# Substitutions in a minibinder designed against an Empedobacter NTF2 fold protein

The target was an NTF2 fold domain-containing protein from Empedobacter, and the sequence used may represent one domain of it. The binder was a 63-residue minibinder.

Target sequence: MNHIFLSLSFVFLLFNYSCGQDSKNRIALSKEAAEYQLKEVLANNKLHNIINSKDKIIKNQETLISVIEPILFDIYGKKNIEDQKPYGINDFGNYYVVNGTLDKNYIGGTFLIIIDKRNAQILKMTHGK

Starting binder: VREALERLLEELPFFRYRRLPSGEIVVAVYVEDGRVHVEIVIPADATDEEIERAVREAIERAA

Computed backbone of the complex, before any changes:
Amino acid sequence: MNHIFLSLSFVFLLFNYSCGQDSKNRIALSKEAAEYQLKEVLANNKLHNIINSKDKIIKNQETLISVIEPILFDIYGKKNIEDQKPYGINDFGNYYVVNGTLDKNYIGGTFLIIIDKRNAQILKMTHGK
Amino acid sequence: VREALERLLEELPFFRYRRLPSGEIVVAVYVEDGRVHVEIVIPADATDEEIERAVREAIERAA
Repeated sequence: MNHIFLSLSFVFLLFNYSCGQDSKNRIALSKEAAEYQLKEVLANNKLHNIINSKDKIIKNQETLISVIEPILFDIYGKKNIEDQKPYGINDFGNYYVVNGTLDKNYIGGTFLIIIDKRNAQILKMTHGK
Repeated sequence: VREALERLLEELPFFRYRRLPSGEIVVAVYVEDGRVHVEIVIPADATDEEIERAVREAIERAA
């Protein structure tokens, strides 16, 4: 029994098939055009948070977790953060407050993150020691 | 125990500990930017210096 983890697809692996697309066949902003877009926004705070969505962009816990975990994993360590599950998740309307937890007999620090659902702004992100 | 672990905190980002009914102390530390978990058991009567040494040696073995 082997590992299909990477190979997920490898048992008939070979098979993968696949699909990689070469980005050279796509139309994208040049670096200069992208920089212009950034400079316009930075120069005028009334252009901040222009979001073409009617409501909050973090609409449920599944999206919340998908947004925060990559950041928490990269900064605080994947194993460290995974060992703090199940997370405490509290919904306060426009905000989620998420905290790590420990087994009841352990003493130690956990993470805390507060995020605005409307624009995904992180208002606070800390980790106790 | 806590004082020894706090000195290690200047070098390590995170740790957890608990005391067993036997009095022994379980220490879990996270190394390699929190990606690797190291766990050790320390005698109940260990001095702060012995605790610090034991934790450092366990981390070195895991590296």

The target site comprised helical residues between D74 and Q84, a loop running from L102 to G109, and the C-terminal residues H127 to K129. All structures and binding effects were computed, and none was measured. Each trial was compared with the parent, the best design up to that point. The first parent was the starting binder, which the prediction could not place reliably on the target.

## Trial 1: E39->M

E39->M, in the binder's third strand, was predicted to weaken binding. It exchanged a carboxylate for a flexible, nonpolar side chain. Neither version had a dependable position on the target, so no contact could explain the difference, and the parent was kept.

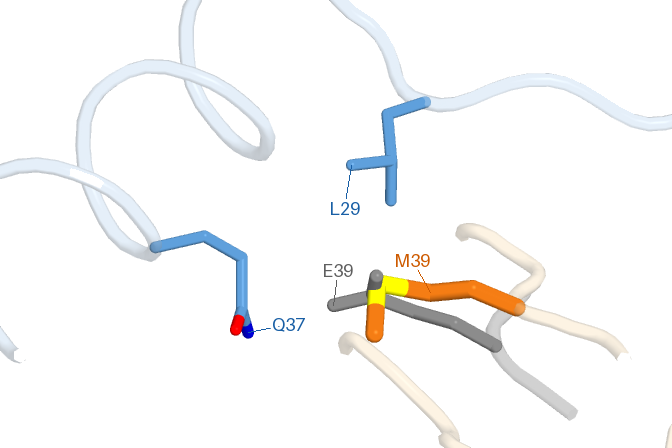
E39->M near target L29 and Q37, with the old binder laid onto the new pose (old side chain gray, new one orange, target residues blue). These views use one predicted model apiece and draw its polar contacts as dashes; the description keeps to bonds found in a majority of the models.

## Trial 2: Y30->P

Y30->P underperformed in silico and was dropped. Proline lacks a backbone NH and generally fits poorly within a sheet, so it may have disturbed the binder's second strand. The binding mode remained uncertain.

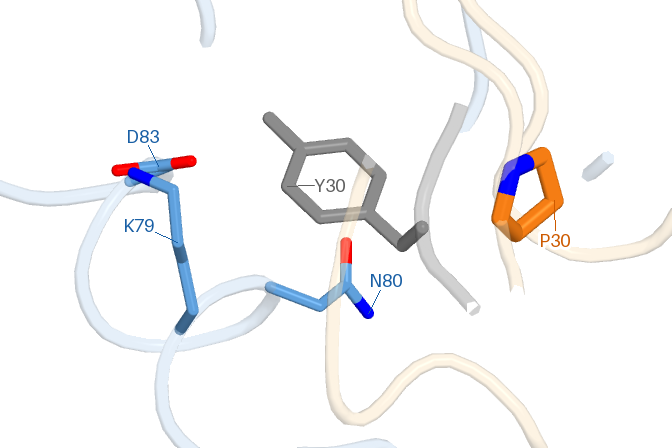
Y30->P with target K79, N80 and D83.

## Trial 3: Y30->R

Placing arginine at the same position, Y30->R, also gave a predicted loss. Arginine suits a strand better than proline does, but both removed the phenol ring, a possible common cause. With no settled complex in which to check this, tyrosine stayed.

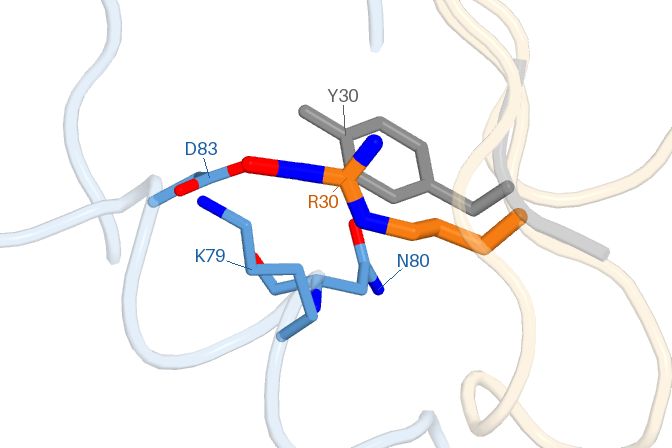
Y30->R with target K79, N80 and D83.

## Trial 4: R18->A + E39->Y

The pair R18->A + E39->Y was computed to be unfavorable. It removed a positive charge from the first strand and replaced an acid with an aromatic ring in the third. The placement was still unreliable, and the effects of the two discarded substitutions could not be separated.

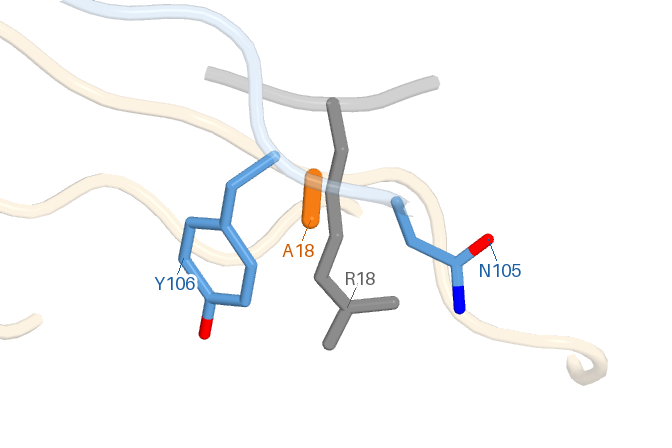
R18->A with target N105 and Y106.

## Trial 5: R16->M

R16->M was expected to hurt binding and was not retained. Methionine preserved much of the reach of this first-strand arginine but none of its charge or side-chain hydrogen bond donors. No trustworthy interface was available to show whether those mattered.

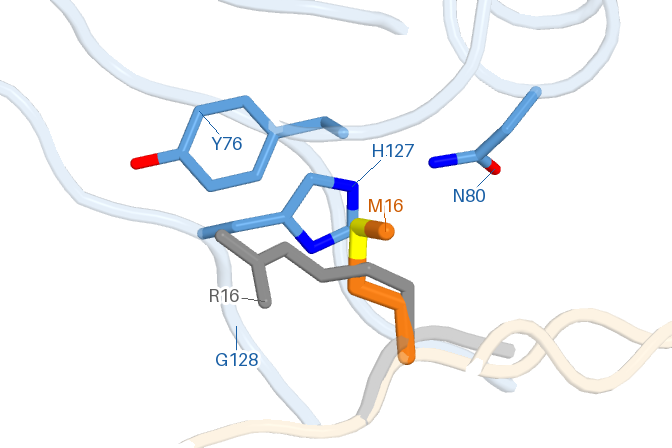
R16->M near target Y76, N80, H127 and G128, with the old binder laid onto the new pose.

## Trial 6: R35->E + I42->D

Two third-strand substitutions, R35->E + I42->D, together underperformed the parent in silico. One reversed a charge, and the other replaced a branched hydrophobic residue with an acid that favors strands much less. Either could have been responsible, as the binder again lacked a defined position. Both were rejected.

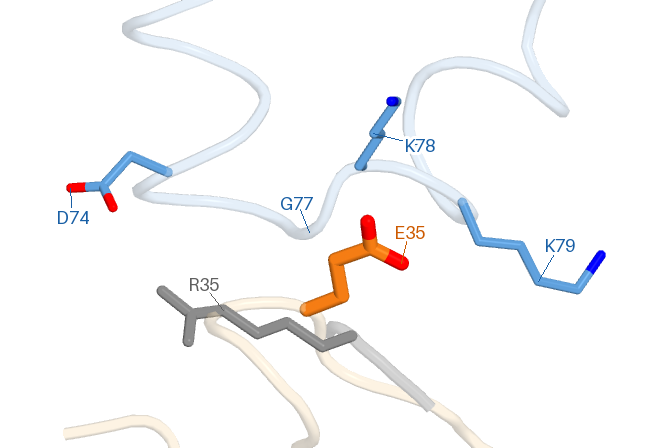
R35->E with target D74, G77, K78 and K79.

## Trial 7: Y17->M

A predicted loss followed Y17->M, which replaced an aromatic ring in the first strand with a slimmer, more flexible group. The models were too uncertain to tie this to any contact, and the parent stood.

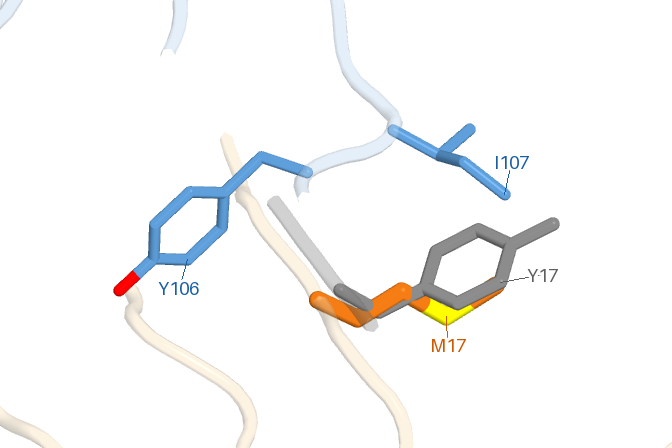
Y17->M with target Y106 and I107.

## Trial 8: P13->A + Y17->D

P13->A + Y17->D was predicted to weaken binding and was set aside. Alanine relaxed a backbone constraint in the loop before the first strand, while aspartate put a charge in place of the ring. Loss of Y17 was shared with the previous trial, but neither the pairing nor the unresolved interface allowed a cause to be assigned.

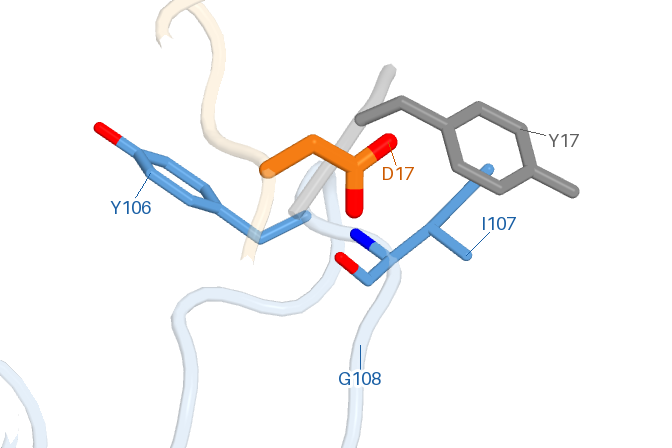
Y17->D with target Y106, I107 and G108.

## Trial 9: R16->S

R16->S was computed to be unfavorable, and the complex remained ill-defined. A short polar residue had thus served no better than a long nonpolar one as a replacement. This suggested a role for the guanidinium group, and R16 was kept.

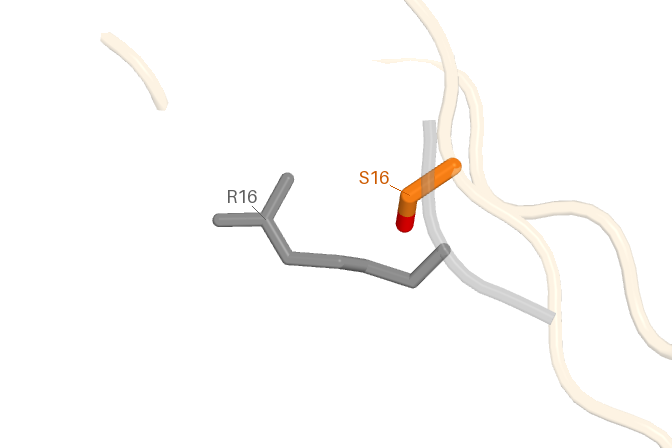
R16->S with the old binder laid onto the new pose and no target residue close enough to be drawn.

## Trial 10: A28->K

A28->K, in the second strand, was predicted to strengthen binding, and the variant became the parent. The binder now took up a well-defined position, with K28 resting against target Y106. Lysine's methylene chain can lie along an aromatic ring while its charged tip stays solvated, and that reach, which alanine lacks, may have helped anchor the binder.

The model also showed what other binder residues did. Y30 lay against target K79, N80 and D83 and hydrogen-bonded to D83. R16 hydrogen-bonded to target N80 and the G109 backbone while touching Q84 and L102.

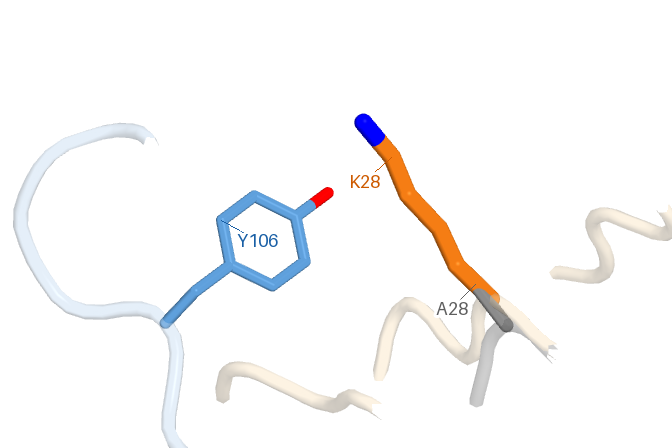
A28->K with target Y106.

## Trial 11: Y30->A + D33->N

Combining Y30->A + D33->N produced a predicted loss, and neither was carried forward. In the parent, binder Y30 had met the target helix at K79, N80 and D83, and loop residue D33 had formed a backbone-to-backbone hydrogen bond with target G77. The variant could no longer be placed reliably. Removing the ring and hydroxyl seemed the likelier cause, because asparagine could in principle make the same backbone bond, but the trial did not isolate it.

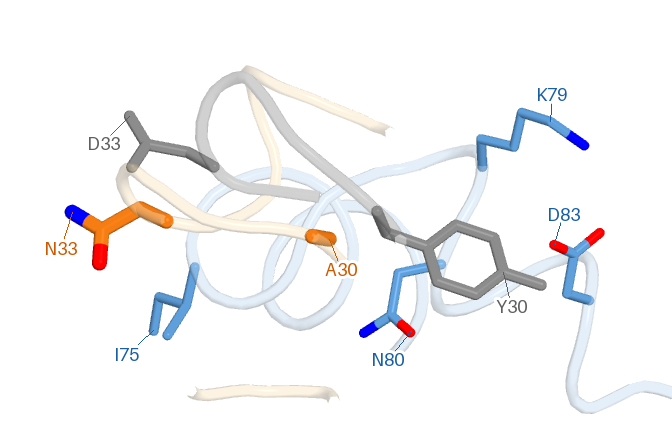
Y30->A + D33->N with target I75, K79, N80 and D83.

## Trial 12: R18->M

R18->M left predicted binding essentially unchanged. Methionine sat against target N105 and Y106, just as arginine had. This first-strand position therefore appeared to supply contact surface from a long side chain, with little need for charge. Without a gain, the parent kept R18.

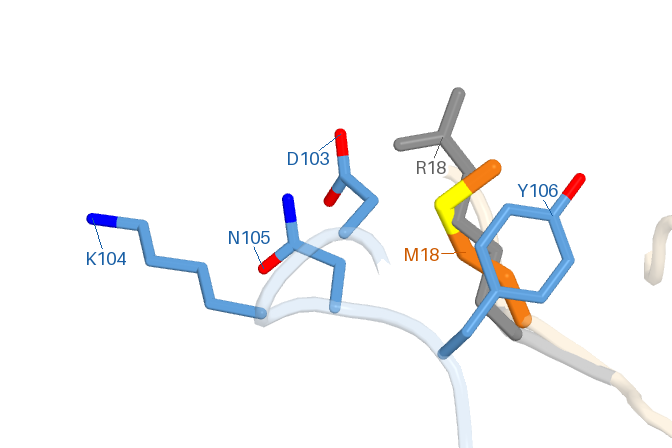
R18->M with target D103, K104, N105 and Y106.

## Trial 13: Y30->W

Y30->W was expected to hurt binding severely and was discarded. Tyrosine's contacts with target K79, N80 and D83 gave way to an uncertain binding mode. Tryptophan is aromatic and can donate a hydrogen bond, but it is bulkier and holds its donor in a different place. The site appeared to call for tyrosine's particular geometry.

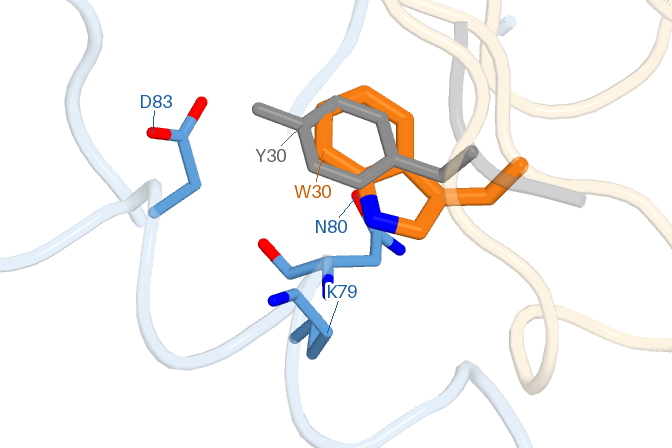
Y30->W with target K79, N80 and D83.

## Trial 14: R16->Q + Y30->F

A large predicted loss came with R16->Q + Y30->F, and the parent was retained. Phenylalanine lacked the hydroxyl suited to bonding with target D83. Glutamine was shorter than arginine and neutral, and probably less able to bridge target N80 and the G109 backbone. The binder lost its defined placement, but with both polar groups altered at once, the share of each was unknown.

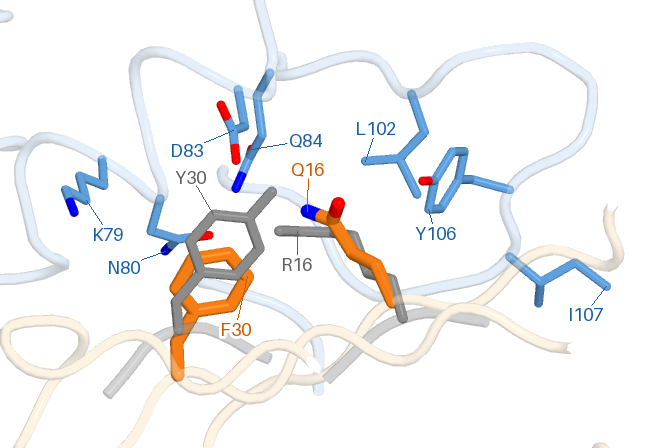
R16->Q + Y30->F with target K79, N80, D83, Q84, L102, Y106 and I107.

## Trial 15: E32->N + D33->G

E32->N + D33->G outperformed the parent in silico, and both were carried forward. In the binder loop joining the second and third strands, position 32 made no persistent target contact before or after, and G33 kept the backbone hydrogen bond to target G77. The contacts thus did not explain the gain. Asparagine followed by glycine often favors a tight hairpin turn, so the pair may have stabilized the loop, although removing two negative charges could also have contributed. Neither substitution was tested alone.

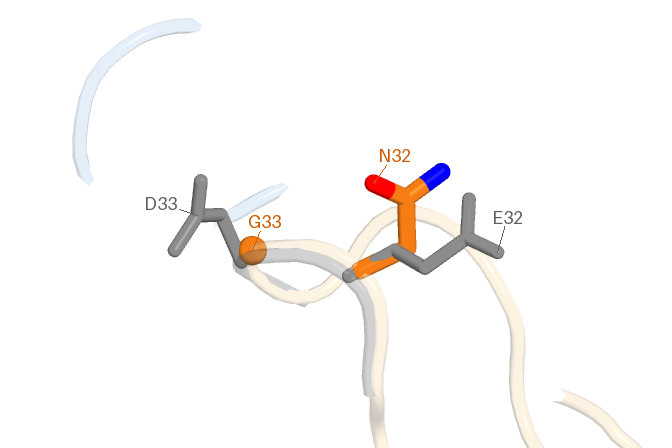
E32->N + D33->G, with no target residue close enough to be drawn.

## Trial 16: Y30->L

Y30->L was computed to be strongly unfavorable and was not adopted. Tyrosine had still been lying against target K79, N80 and D83, whereas the leucine variant had no dependable position. Leucine offered hydrophobic bulk without a flat ring or a donor for D83. Every replacement tried here, alone or paired, had underperformed in silico, consistent with a need for the ring and hydroxyl together.

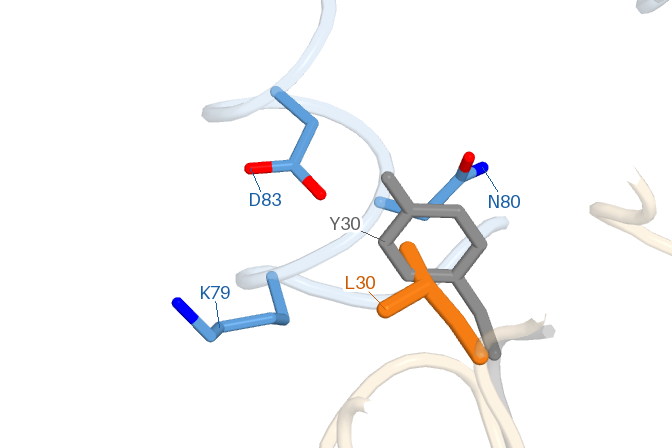
Y30->L with target K79, N80 and D83.

## Trial 17: H37->L

H37->L, in the third strand, gave a large predicted gain and was retained. Both histidine and leucine rested against target K79, so the contact partner was unchanged. Leucine may have fitted the aliphatic stem of that lysine better than the polar imidazole did, or it may have steadied the binder's sheet. The contacts alone did not account for the size of the effect.

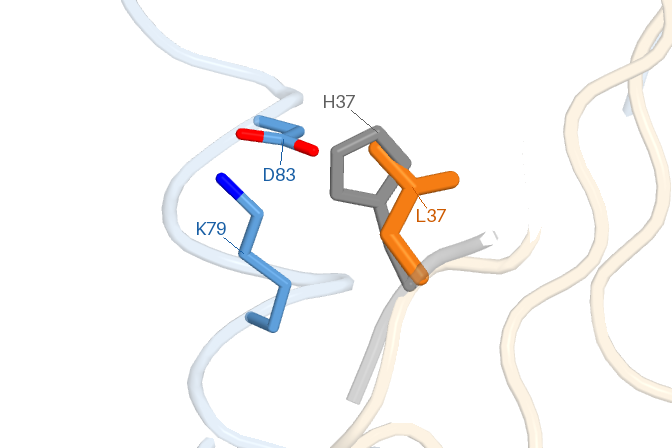
H37->L with target K79 and D83.

## The resulting design

The best design carried A28->K + E32->N + D33->G + H37->L. It far outperformed the starting binder in silico, and its interface was predicted with confidence.

Final binder: VREALERLLEELPFFRYRRLPSGEIVVKVYVNGGRVLVEIVIPADATDEEIERAVREAIERAA

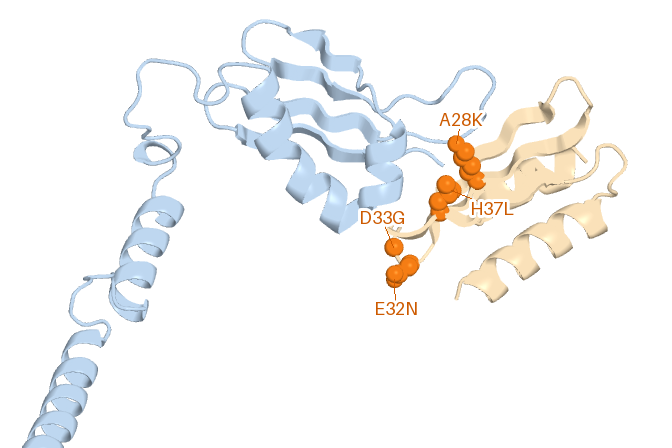
The whole final complex, with the target pale blue, the binder pale orange and the side chains that differ from the start shown as orange spheres.

## What the predictions favor at this site

Against the target helix, the predictions favored tyrosine at binder position 30, covering K79, N80 and D83 and hydrogen-bonding to D83, together with a nonpolar leucine at 37 against K79. Toward the target loop, they favored lysine over alanine at 28, against Y106. Position 18 accepted either arginine or methionine beside N105 and Y106. Arginine was preferred at 16, where it linked target N80 to the G109 backbone, although its single replacements were tried only before the binder had a defined position.

Backbone hydrogen bonds also carried the modelled interface, joining binder Y17 to target I107, G33 to G77, and G34 to N80. These favored keeping the first strand and the hairpin in shape, with asparagine and glycine preferred as a pair at 32 and 33. Binder Y17 also leaned on target I107, F14 lay against Y76, N80 and H127, and E10 made a hydrogen bond with K129 involving the backbone. Neither F14 nor E10 was varied.

The predictions argued most strongly against replacing Y30, even with another aromatic or hydrophobic residue. With less certainty, they also disfavored removing the guanidinium group at 16 or the aromatic ring at 17.